# Shaping a nanobody against an ArsR-type protein

The target is an HTH arsR-type domain-containing protein from Fluviicola sp. RIFCSPHIGHO2_12_FULL_43_24, and the sequence used may be just one domain of it. The binder is a 117-residue nanobody.

Target sequence: MGASKIKVFTASQKSFARVAKAIGHPARVAIIQHLSKENSATNTTLIELTNLSKATVHQHLQELVSAGLIAGTFIGNRHYYRLLPSAFERIENLKRVIGI

Starting nanobody: QVQLQESGGGLVQPGGSLRLSCAASGFALRPYIMRWYRQAPGEEREFVAFISPYSLYTNYADSVKGRFTISRDNGKNTLYLQMNSLKPEDTAVYFCVADGETMPGSWGQGTQVTVSS

This is the structural model for those sequences.
């Protein structure tokens, strides 16, 4: 078969796009802002923060987890979330890629 | 054994300054999110200051902005809080907290700061 042209994006463009997509919702921005100041928060706190349904907040939290920005853990029957240290490198990369 | 130990607290008059230290042993501070919290008697712990692992991003509670400065010295494996223009409402036990990629929340035992005339 003949060679095909594959559109290739740089690692920094792909990383930018993945992180930007994950935070491209006001509820997810609010969650990140809260977790920057608090070392952890329960899913209940984040539901109250966003004033969204439990199911909707769960979807938002999973988007942020999948992008590697936050982590969740269970302590007893409560689900806690926190910012990951590596999220700051990902955020710094966003600024670097767009020149700010 | 992983430990954080705060020091540098004490009694100081309003308008005075203190520098708190948080020495880490058993782990390197550099890859950690570091925060200071404080707790006054009968109150919930409150956020004071934040410093990121690598980029030196800092953030502060509104009540301390312009007066407090968080920093770290990775060579001495120590976190600092420079507290200037101290007010009676800054009276509290101050705690440092380290958050790692795989392990959440290691807390120190705290150091008492008392601002009183």
């Amino acid at each position: 078969m003949g060679a095909s042209k594959i559109k290739v994006f740089t690692a920094s463009q792909k990383s930018f796009a993945r992180v930007a997509k994950a935070i491209g919702h006001p509820a997810r921005v609010a969650i990140i802002q809260h977790l920057s100041k608090e070392n952890s928060a329960t899913n209940t706190t984040l539901i109250e923060l966003t004033n969204l349904s439990k199911a909707t907040v769960h979807q938002h939290l999973q988007e942020l987890v999948s992008a590697g920005l936050i982590a969740g853990t269970f302590i007893g029957n409560r689900h806690y979330y926190r910012l990951l240290p590596s999220a700051f490198e990902r955020i710094e990369n966003l600024k670097r890629v767009i020149g700010i | 054994q992983v430990q954080l130990q705060e020091s540098g607290g004490g009694l100081v008059q309003p308008g005075g300054s203190l520098r708190l230290s948080c020495a880490a042993s058993g782990f390197a501070l550099r890859p950690y999110i570091m925060r200071w919290y404080r707790q006054a008697p009968g109150e919930e712990r409150e956020f004071v200051a934040f410093i990121s692992p690598y980029s030196l991003y800092t953030n502060y509670a509104d009540s301390v902005k312009g007066r407090f400065t968080i920093s770290r010295d990775n060579g001495k494996n120590t976190l600092y809080l420079q507290m200037n223009s101290l007010k009676p409402e800054d009276t509290a036990v101050y705690f440092c907290v380290a958050d790692g990629e795989t392990m959440p929340g290691s807390w120190g035992q705290g150091t008492q700061v008392t601002v009183s005339s």

The site spans two stretches of the target: Leu35 to Asn39, where a helix runs into a loop, and Arg82 to Glu92, where a strand leads into another helix. Numbering is sequential along each chain, with no antibody scheme, and residues belong to the binder unless assigned to the target. Every structure and binding outcome here is computed, not measured.

## Round 1: D99N and P104D

In CDR3, Asp99 grazes target Asn39, Arg82 and Pro85, while Pro104 rests on that arginine. Is this variant predicted to bind more strongly than the start, or more weakly? More weakly.

No reliable pose emerges. Moving the negative charge along the loop may not make up for losing proline's rigid ring.

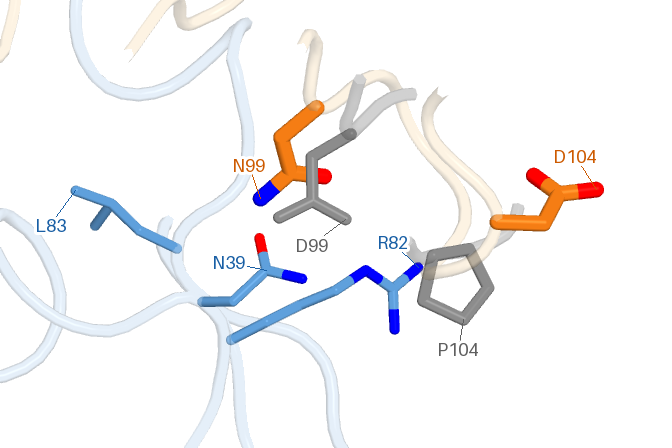
D99N and P104D near target Asn39, Arg82 and Leu83, with old side chains gray, new ones orange and target residues blue. Only one of the repeated predictions is pictured each time, with dashes for its possible hydrogen bonds; the description keeps to bonds found in a majority of the models.

## Round 2: R35F and F50K

Arg35 in CDR1 hydrogen-bonds to the backbone of target Leu35 and touches target Asn39. Phe50 in CDR2 lies against target Phe88. Is the variant expected to bind worse? Yes, far worse.

Its placement is uncertain. Phenylalanine cannot supply arginine's hydrogen bond, and lysine brings charge to a hydrophobic contact, so either could be responsible.

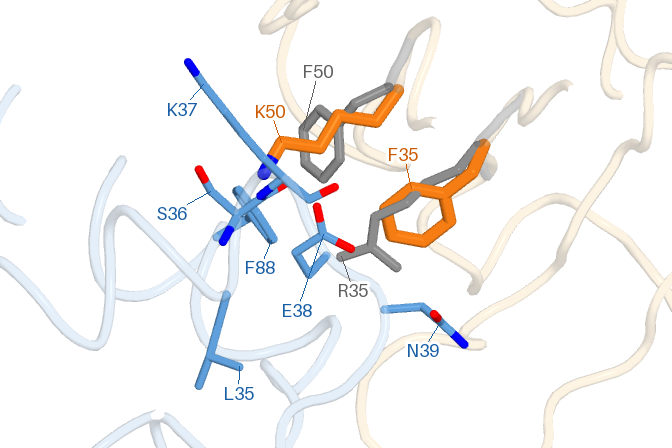
R35F and F50K laid onto the earlier pose, beside target Leu35 to Asn39 and Phe88.

## Round 3: F50V and L56G

Phe50 contacts target Phe88, while Leu56, also in CDR2, has no consistent partner. How does the variant stack up against the start on predicted binding? Ahead of it, and both substitutions carry forward.

Val50 still reaches target Phe88. Arg35 gains packing and a hydrogen bond to the backbone at target Lys37, and framework Tyr37 bonds to target Glu38, although Tyr57 loses its bond to target Glu92. A slimmer CDR2 may let the binder settle against the target's loop.

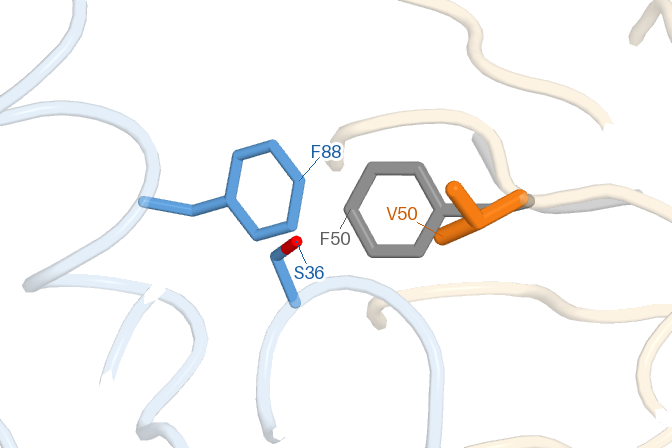
F50V beside target Ser36 and Phe88.

## Round 4: I33S and G100L

Ile33 in CDR1 sits against target Pro85 and Phe88, and the backbone of Gly100 in CDR3 hydrogen-bonds to target Arg82. Does the prediction show a stronger binder than the best design so far, or a weaker one? A much weaker one.

There is no dependable pose. Serine probably gives up hydrophobic packing, and leucine may crowd a tight turn.

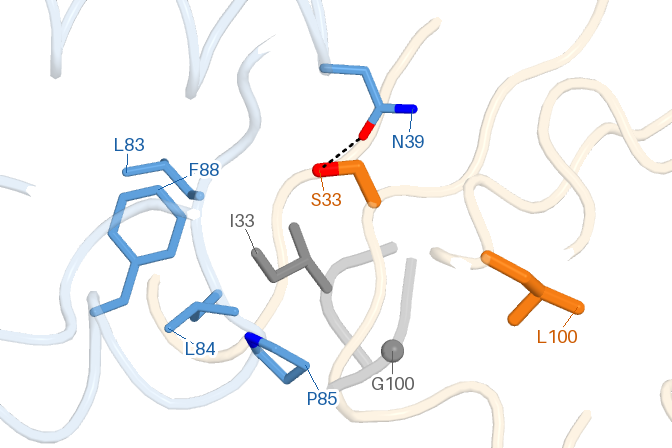
I33S and G100L near target Asn39, Pro85 and Phe88.

## Round 5: I33Q and E101F

Ile33 covers target Pro85 and Phe88. Glu101 in CDR3 hydrogen-bonds to target Ser86 and, through its own backbone, to target Arg82. Should we expect worse binding? Yes, much worse.

The complex cannot be modelled with confidence. A polar group on a greasy patch and a greasy ring at a hydrogen-bonding site are both plausible mismatches.

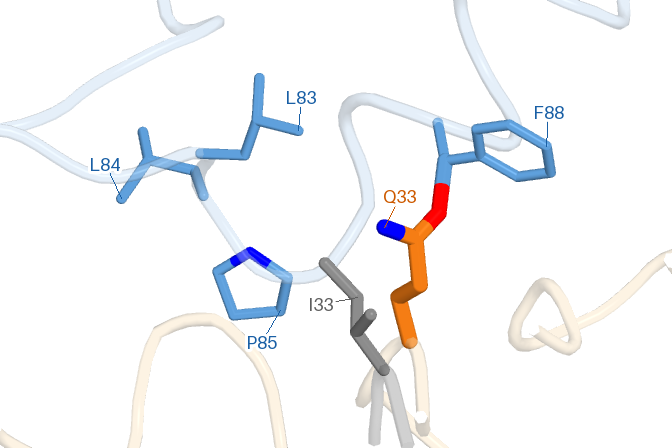
I33Q beside target Leu83, Leu84, Pro85 and Phe88.

## Round 6: Y57E and V97T

Tyr57 in CDR2 leans on target Phe88 and Glu92, while Val97 in CDR3 only brushes target Asn39. Where does predicted binding stand against the best design so far? Far behind.

No clear pose results. Glutamate would remove an aromatic contact and could repel target Glu92, though V97T may contribute too.

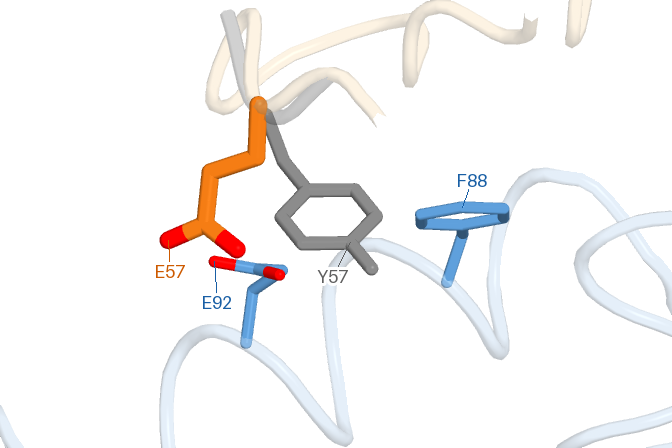
Y57E laid onto the earlier pose, near target Phe88 and Glu92.

## Round 7: S55R and G105S

The backbone of Ser55 in CDR2 hydrogen-bonds to target Glu89, and Gly105 in CDR3 skims target Asn39. Is modelled binding stronger or weaker? Weaker.

Ser105 bonds to target Asn39, and CDR3 gains other contacts. Arg55 meets target Glu92 but also approaches the positive target Arg96. Tyr54 loses hold of target Glu89, and Tyr57 leaves target Phe88. Repulsion and a disturbed CDR2 may outweigh the gains.

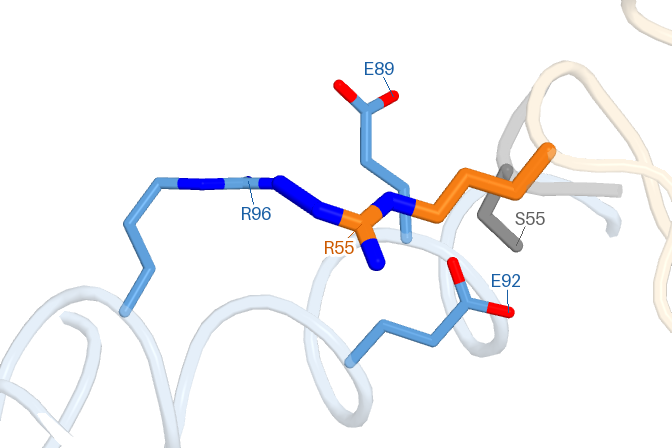
S55R among target Glu89, Glu92 and Arg96.

## Round 8: D99S and M103D

In the best design so far, Asp99 forms a salt bridge with target Arg82, which Met103, also in CDR3, hardly reaches. Is binding predicted to get worse? No, better, and both substitutions stay.

The new residues make only glancing contacts. At target Asn39, Arg35 gains a hydrogen bond while Tyr37 trades one for packing. Asp103 may preserve a loose attraction to target Arg82, but the contacts do not clearly explain the gain.

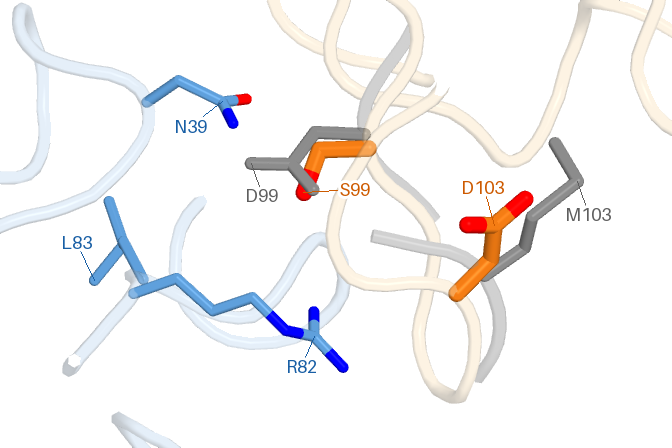
D99S and M103D near target Asn39, Arg82 and Leu83.

## Round 9: L29F and S55G

Leu29 in CDR1 has no lasting target contact, and Ser55 now hydrogen-bonds to target Glu92. How does computed binding compare with the best design so far? It comes out ahead, so both are kept.

Neither new residue holds the target, but Tyr57 gains packing and a hydrogen bond at target Ser36, and Asn59 meets target Lys37. The benefit looks indirect, perhaps through a change in loop shape.

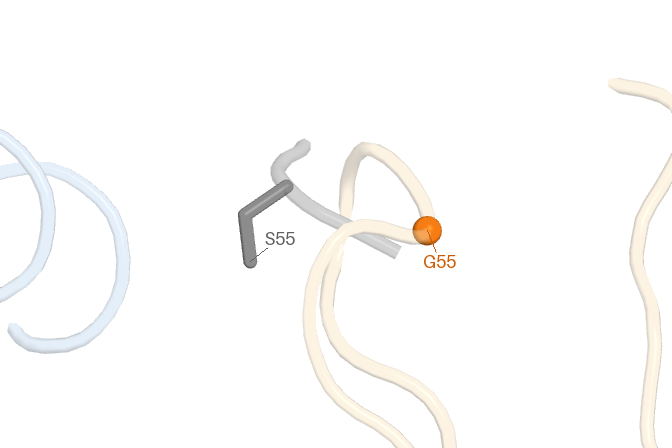
S55G, with the old binder laid onto the new pose and no target residue close enough to draw.

## Round 10: V50F and S99E

Val50 now lightly touches target Ser36 and Lys37, and Ser99 hydrogen-bonds to target Asn39. Is the predicted binder stronger or weaker? Far weaker.

Phe50 presses against target Ser36 and Phe88, while Glu99 makes little contact. Position 99, Arg35 and Pro104 all lose hydrogen bonds to target Asn39, though Tyr37 gains one, and Lys65 nears the like-charged target Lys37. The added bulk probably unsettles the network around the target's loop.

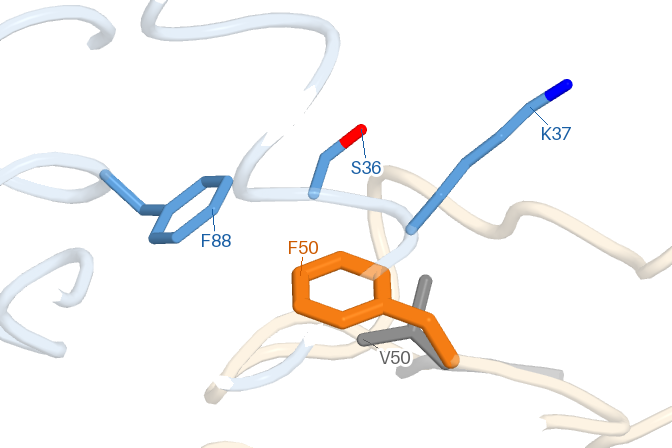
V50F beside target Ser36, Lys37 and Phe88.

## Round 11: R35S and P104L

Arg35 now hydrogen-bonds to the target backbone from Leu35 through Glu38, and to target Asn39. Pro104 rests on target Arg82 and bonds through its backbone to target Asn39. Is binding expected to suffer? Yes, severely.

No trustworthy pose appears. Serine is probably too short to replace arginine's network, and leucine may loosen CDR3.

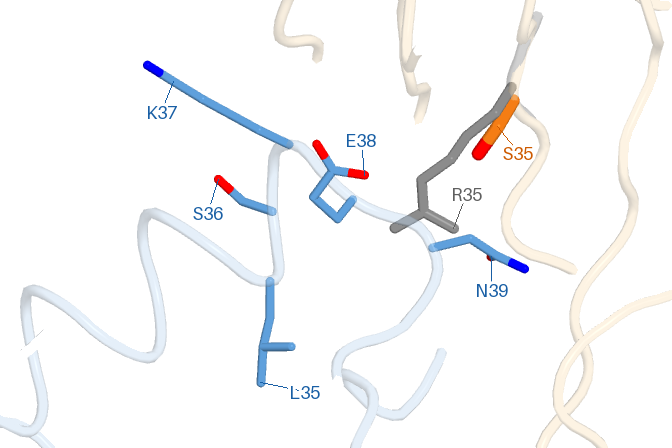
R35S beside target Leu35 to Asn39.

## Round 12: G56N and E101W

Gly56 grazes target Glu92, and Glu101 hydrogen-bonds to target Ser86 and Arg82. How does the variant fare against the best design so far? Its predicted binding falls far behind.

Trp101 keeps the backbone bond and lies against target Ala71 and Arg82, but the bonds to target Ser86 vanish. Asn56 only brushes target Glu89, Pro53 leaves target Phe88, and Tyr37 loses its bond to target Glu38. The new packing seems a poor trade.

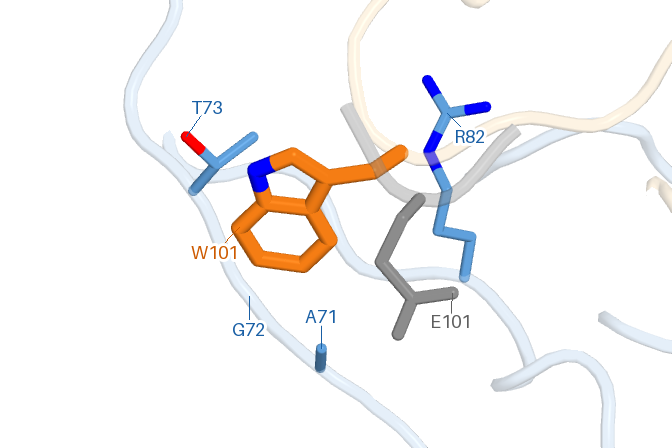
E101W near target Ala71, Gly72, Thr73 and Arg82, with the old binder laid onto the new pose.

## Round 13: R35K and P104G

Arg35 grips target Leu35 to Asn39, and Pro104 contacts target Asn39 and Arg82. Which describes the modelled variant, stronger or weaker? Much weaker.

Its position on the target is unresolved. Lysine keeps the charge but lacks arginine's broad, flat array of hydrogen-bond donors. Charge alone may be insufficient, although a more flexible CDR3 could also explain the result.

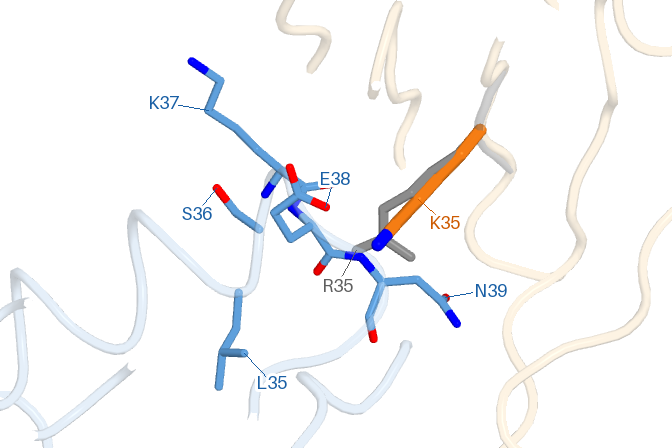
R35K laid onto the earlier pose, beside target Leu35 to Asn39.

## Round 14: D103F and G105A

Asp103 just reaches target Arg82, and Gly105 just reaches target Asn39. Is this variant predicted to bind worse? Yes, worse.

Phe103 nestles against target Thr73, Ile75 and Arg82, while Ala105 adds nothing new. Glu101 loses its bonds to target Ser86, and Asn59 leaves target Lys37. As in round 12, new aromatic packing may not repay lost polar contacts.

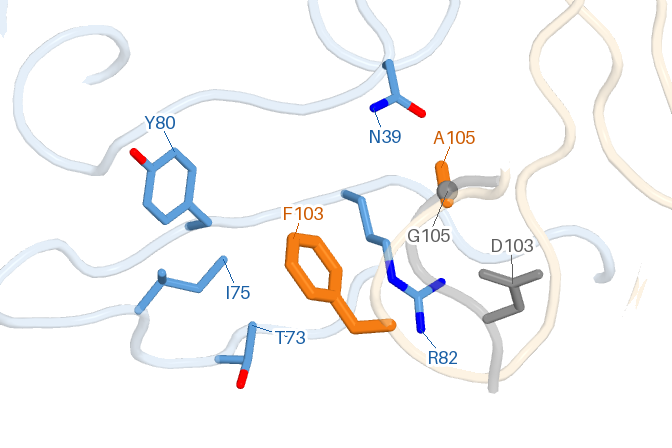
D103F and G105A near target Asn39, Thr73, Ile75, Tyr80 and Arg82.

## Round 15: Y57D and S99M

Tyr57 hydrogen-bonds to target Ser36 and lies against target Phe88, while Ser99 bonds to target Asn39. Where does expected binding land relative to the best design so far? Far behind.

No convincing pose forms. Aspartate likely cannot span tyrosine's contacts, and methionine replaces a small hydroxyl group with nonpolar bulk.

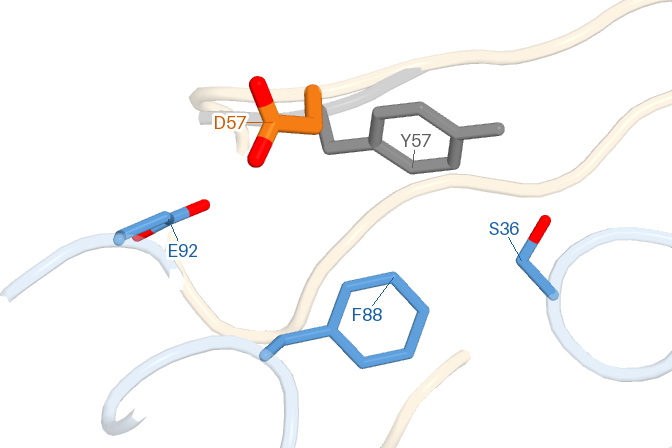
Y57D laid onto the earlier pose, near target Ser36, Phe88 and Glu92.

## Round 16: R35E and E101Y

Arg35 bonds along target Leu35 to Asn39, and Glu101 holds target Ser86 and Arg82. Is computed binding stronger or weaker? Far weaker.

The pose is again uncertain. Backbone oxygens at a helix end favor a positive partner, so glutamate is probably repelled, while tyrosine may fit poorly at target Ser86.

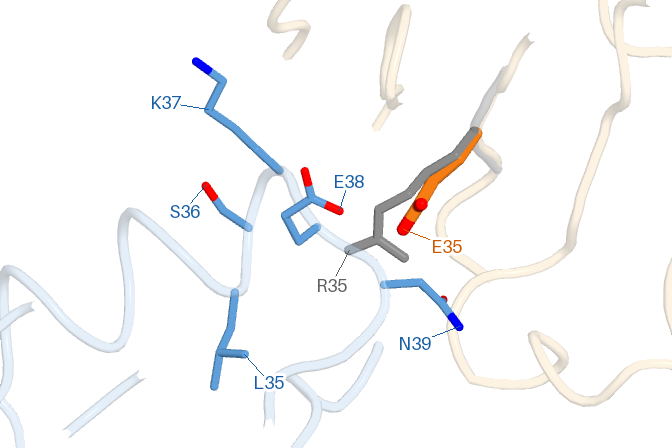
R35E laid onto the earlier pose, beside target Leu35 to Asn39.

## Round 17: V50T and S52V

In CDR2, Val50 skims target Ser36 and Lys37, and Ser52 touches target Phe88. Does predicted binding get worse? Yes, it does.

Thr50 hydrogen-bonds to the backbone of target Ser36 and Lys37, and Val52 still meets target Phe88. However, Pro53 leaves that ring, and Arg35 and Tyr57 lose bonds to target Glu38 and Ser36, respectively. The new side chains may displace their neighbors.

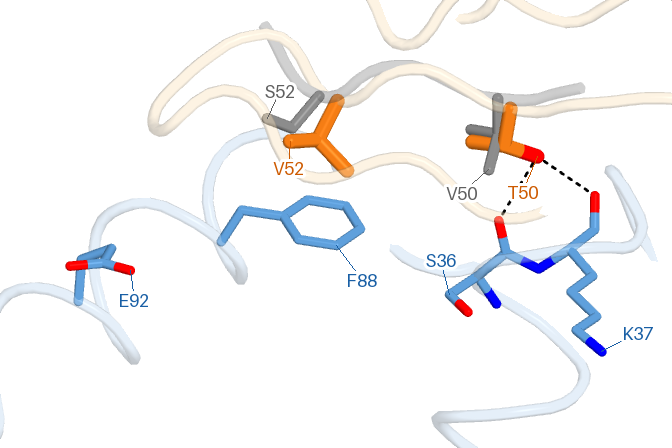
V50T and S52V near target Ser36, Lys37, Phe88 and Glu92.

## Round 18: G100Y and G105A

Gly100 bonds through its backbone to target Arg82, and Gly105 brushes target Asn39. How does the variant stack up against the best design so far? Far behind on predicted binding.

It cannot be placed reliably. Together with round 4, this suggests that position 100 has little room or needs glycine's backbone freedom, though neither round isolates it.

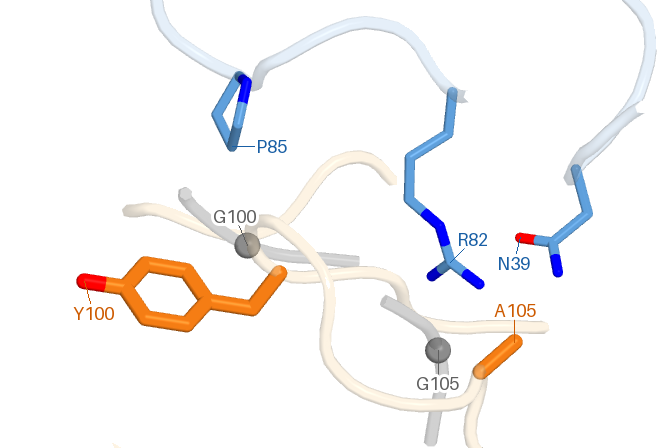
G100Y and G105A near target Asn39, Arg82 and Pro85.

## What this target wants

The best design overall comes from round 9 and carries L29F, F50V, S55G, L56G, D99S and M103D. It is predicted to bind far better than the start, with a confidently modelled interface.

Final nanobody: QVQLQESGGGLVQPGGSLRLSCAASGFAFRPYIMRWYRQAPGEEREFVAVISPYGGYTNYADSVKGRFTISRDNGKNTLYLQMNSLKPEDTAVYFCVASGETDPGSWGQGTQVTVSS

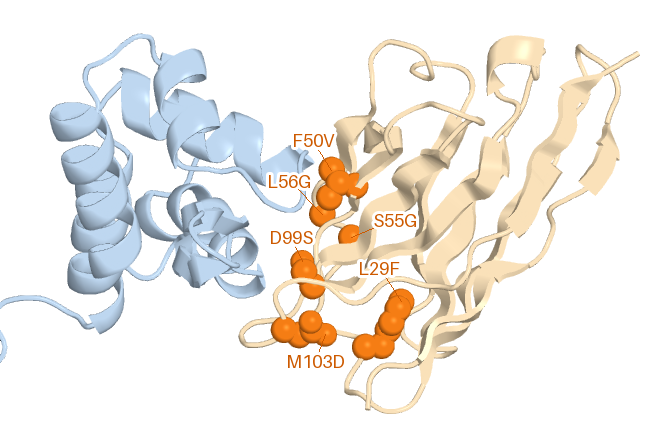
The final complex, with the target pale blue, the binder pale orange and side chains that differ from the start as orange spheres.

Because substitutions come in pairs, preferences at single positions are inferences. At target Leu35 to Asn39, the predictions favor a hydrogen-bond network built on Arg35, supported by Tyr37 and a small, polar Ser99, with Phe47 and Asn59 against target Lys37. Over target Pro85 and Phe88, they favor hydrophobic Ile33 and Pro53, a compact Ser52 and an aromatic Tyr57. In CDR3, they favor Gly100 and Pro104 beside target Arg82, and glutamate at 101 to accept hydrogen bonds from target Ser86.

The predicted gains come from changes around these contacts, including smaller side chains at 50, 55, 56 and 99. The predictions disfavor replacing Arg35, even with lysine, or putting polar residues at 33, acids at 57 or arginine at 55. They also disfavor adding bulk at 99 to 101 or an aromatic ring at 103, even where it creates new packing.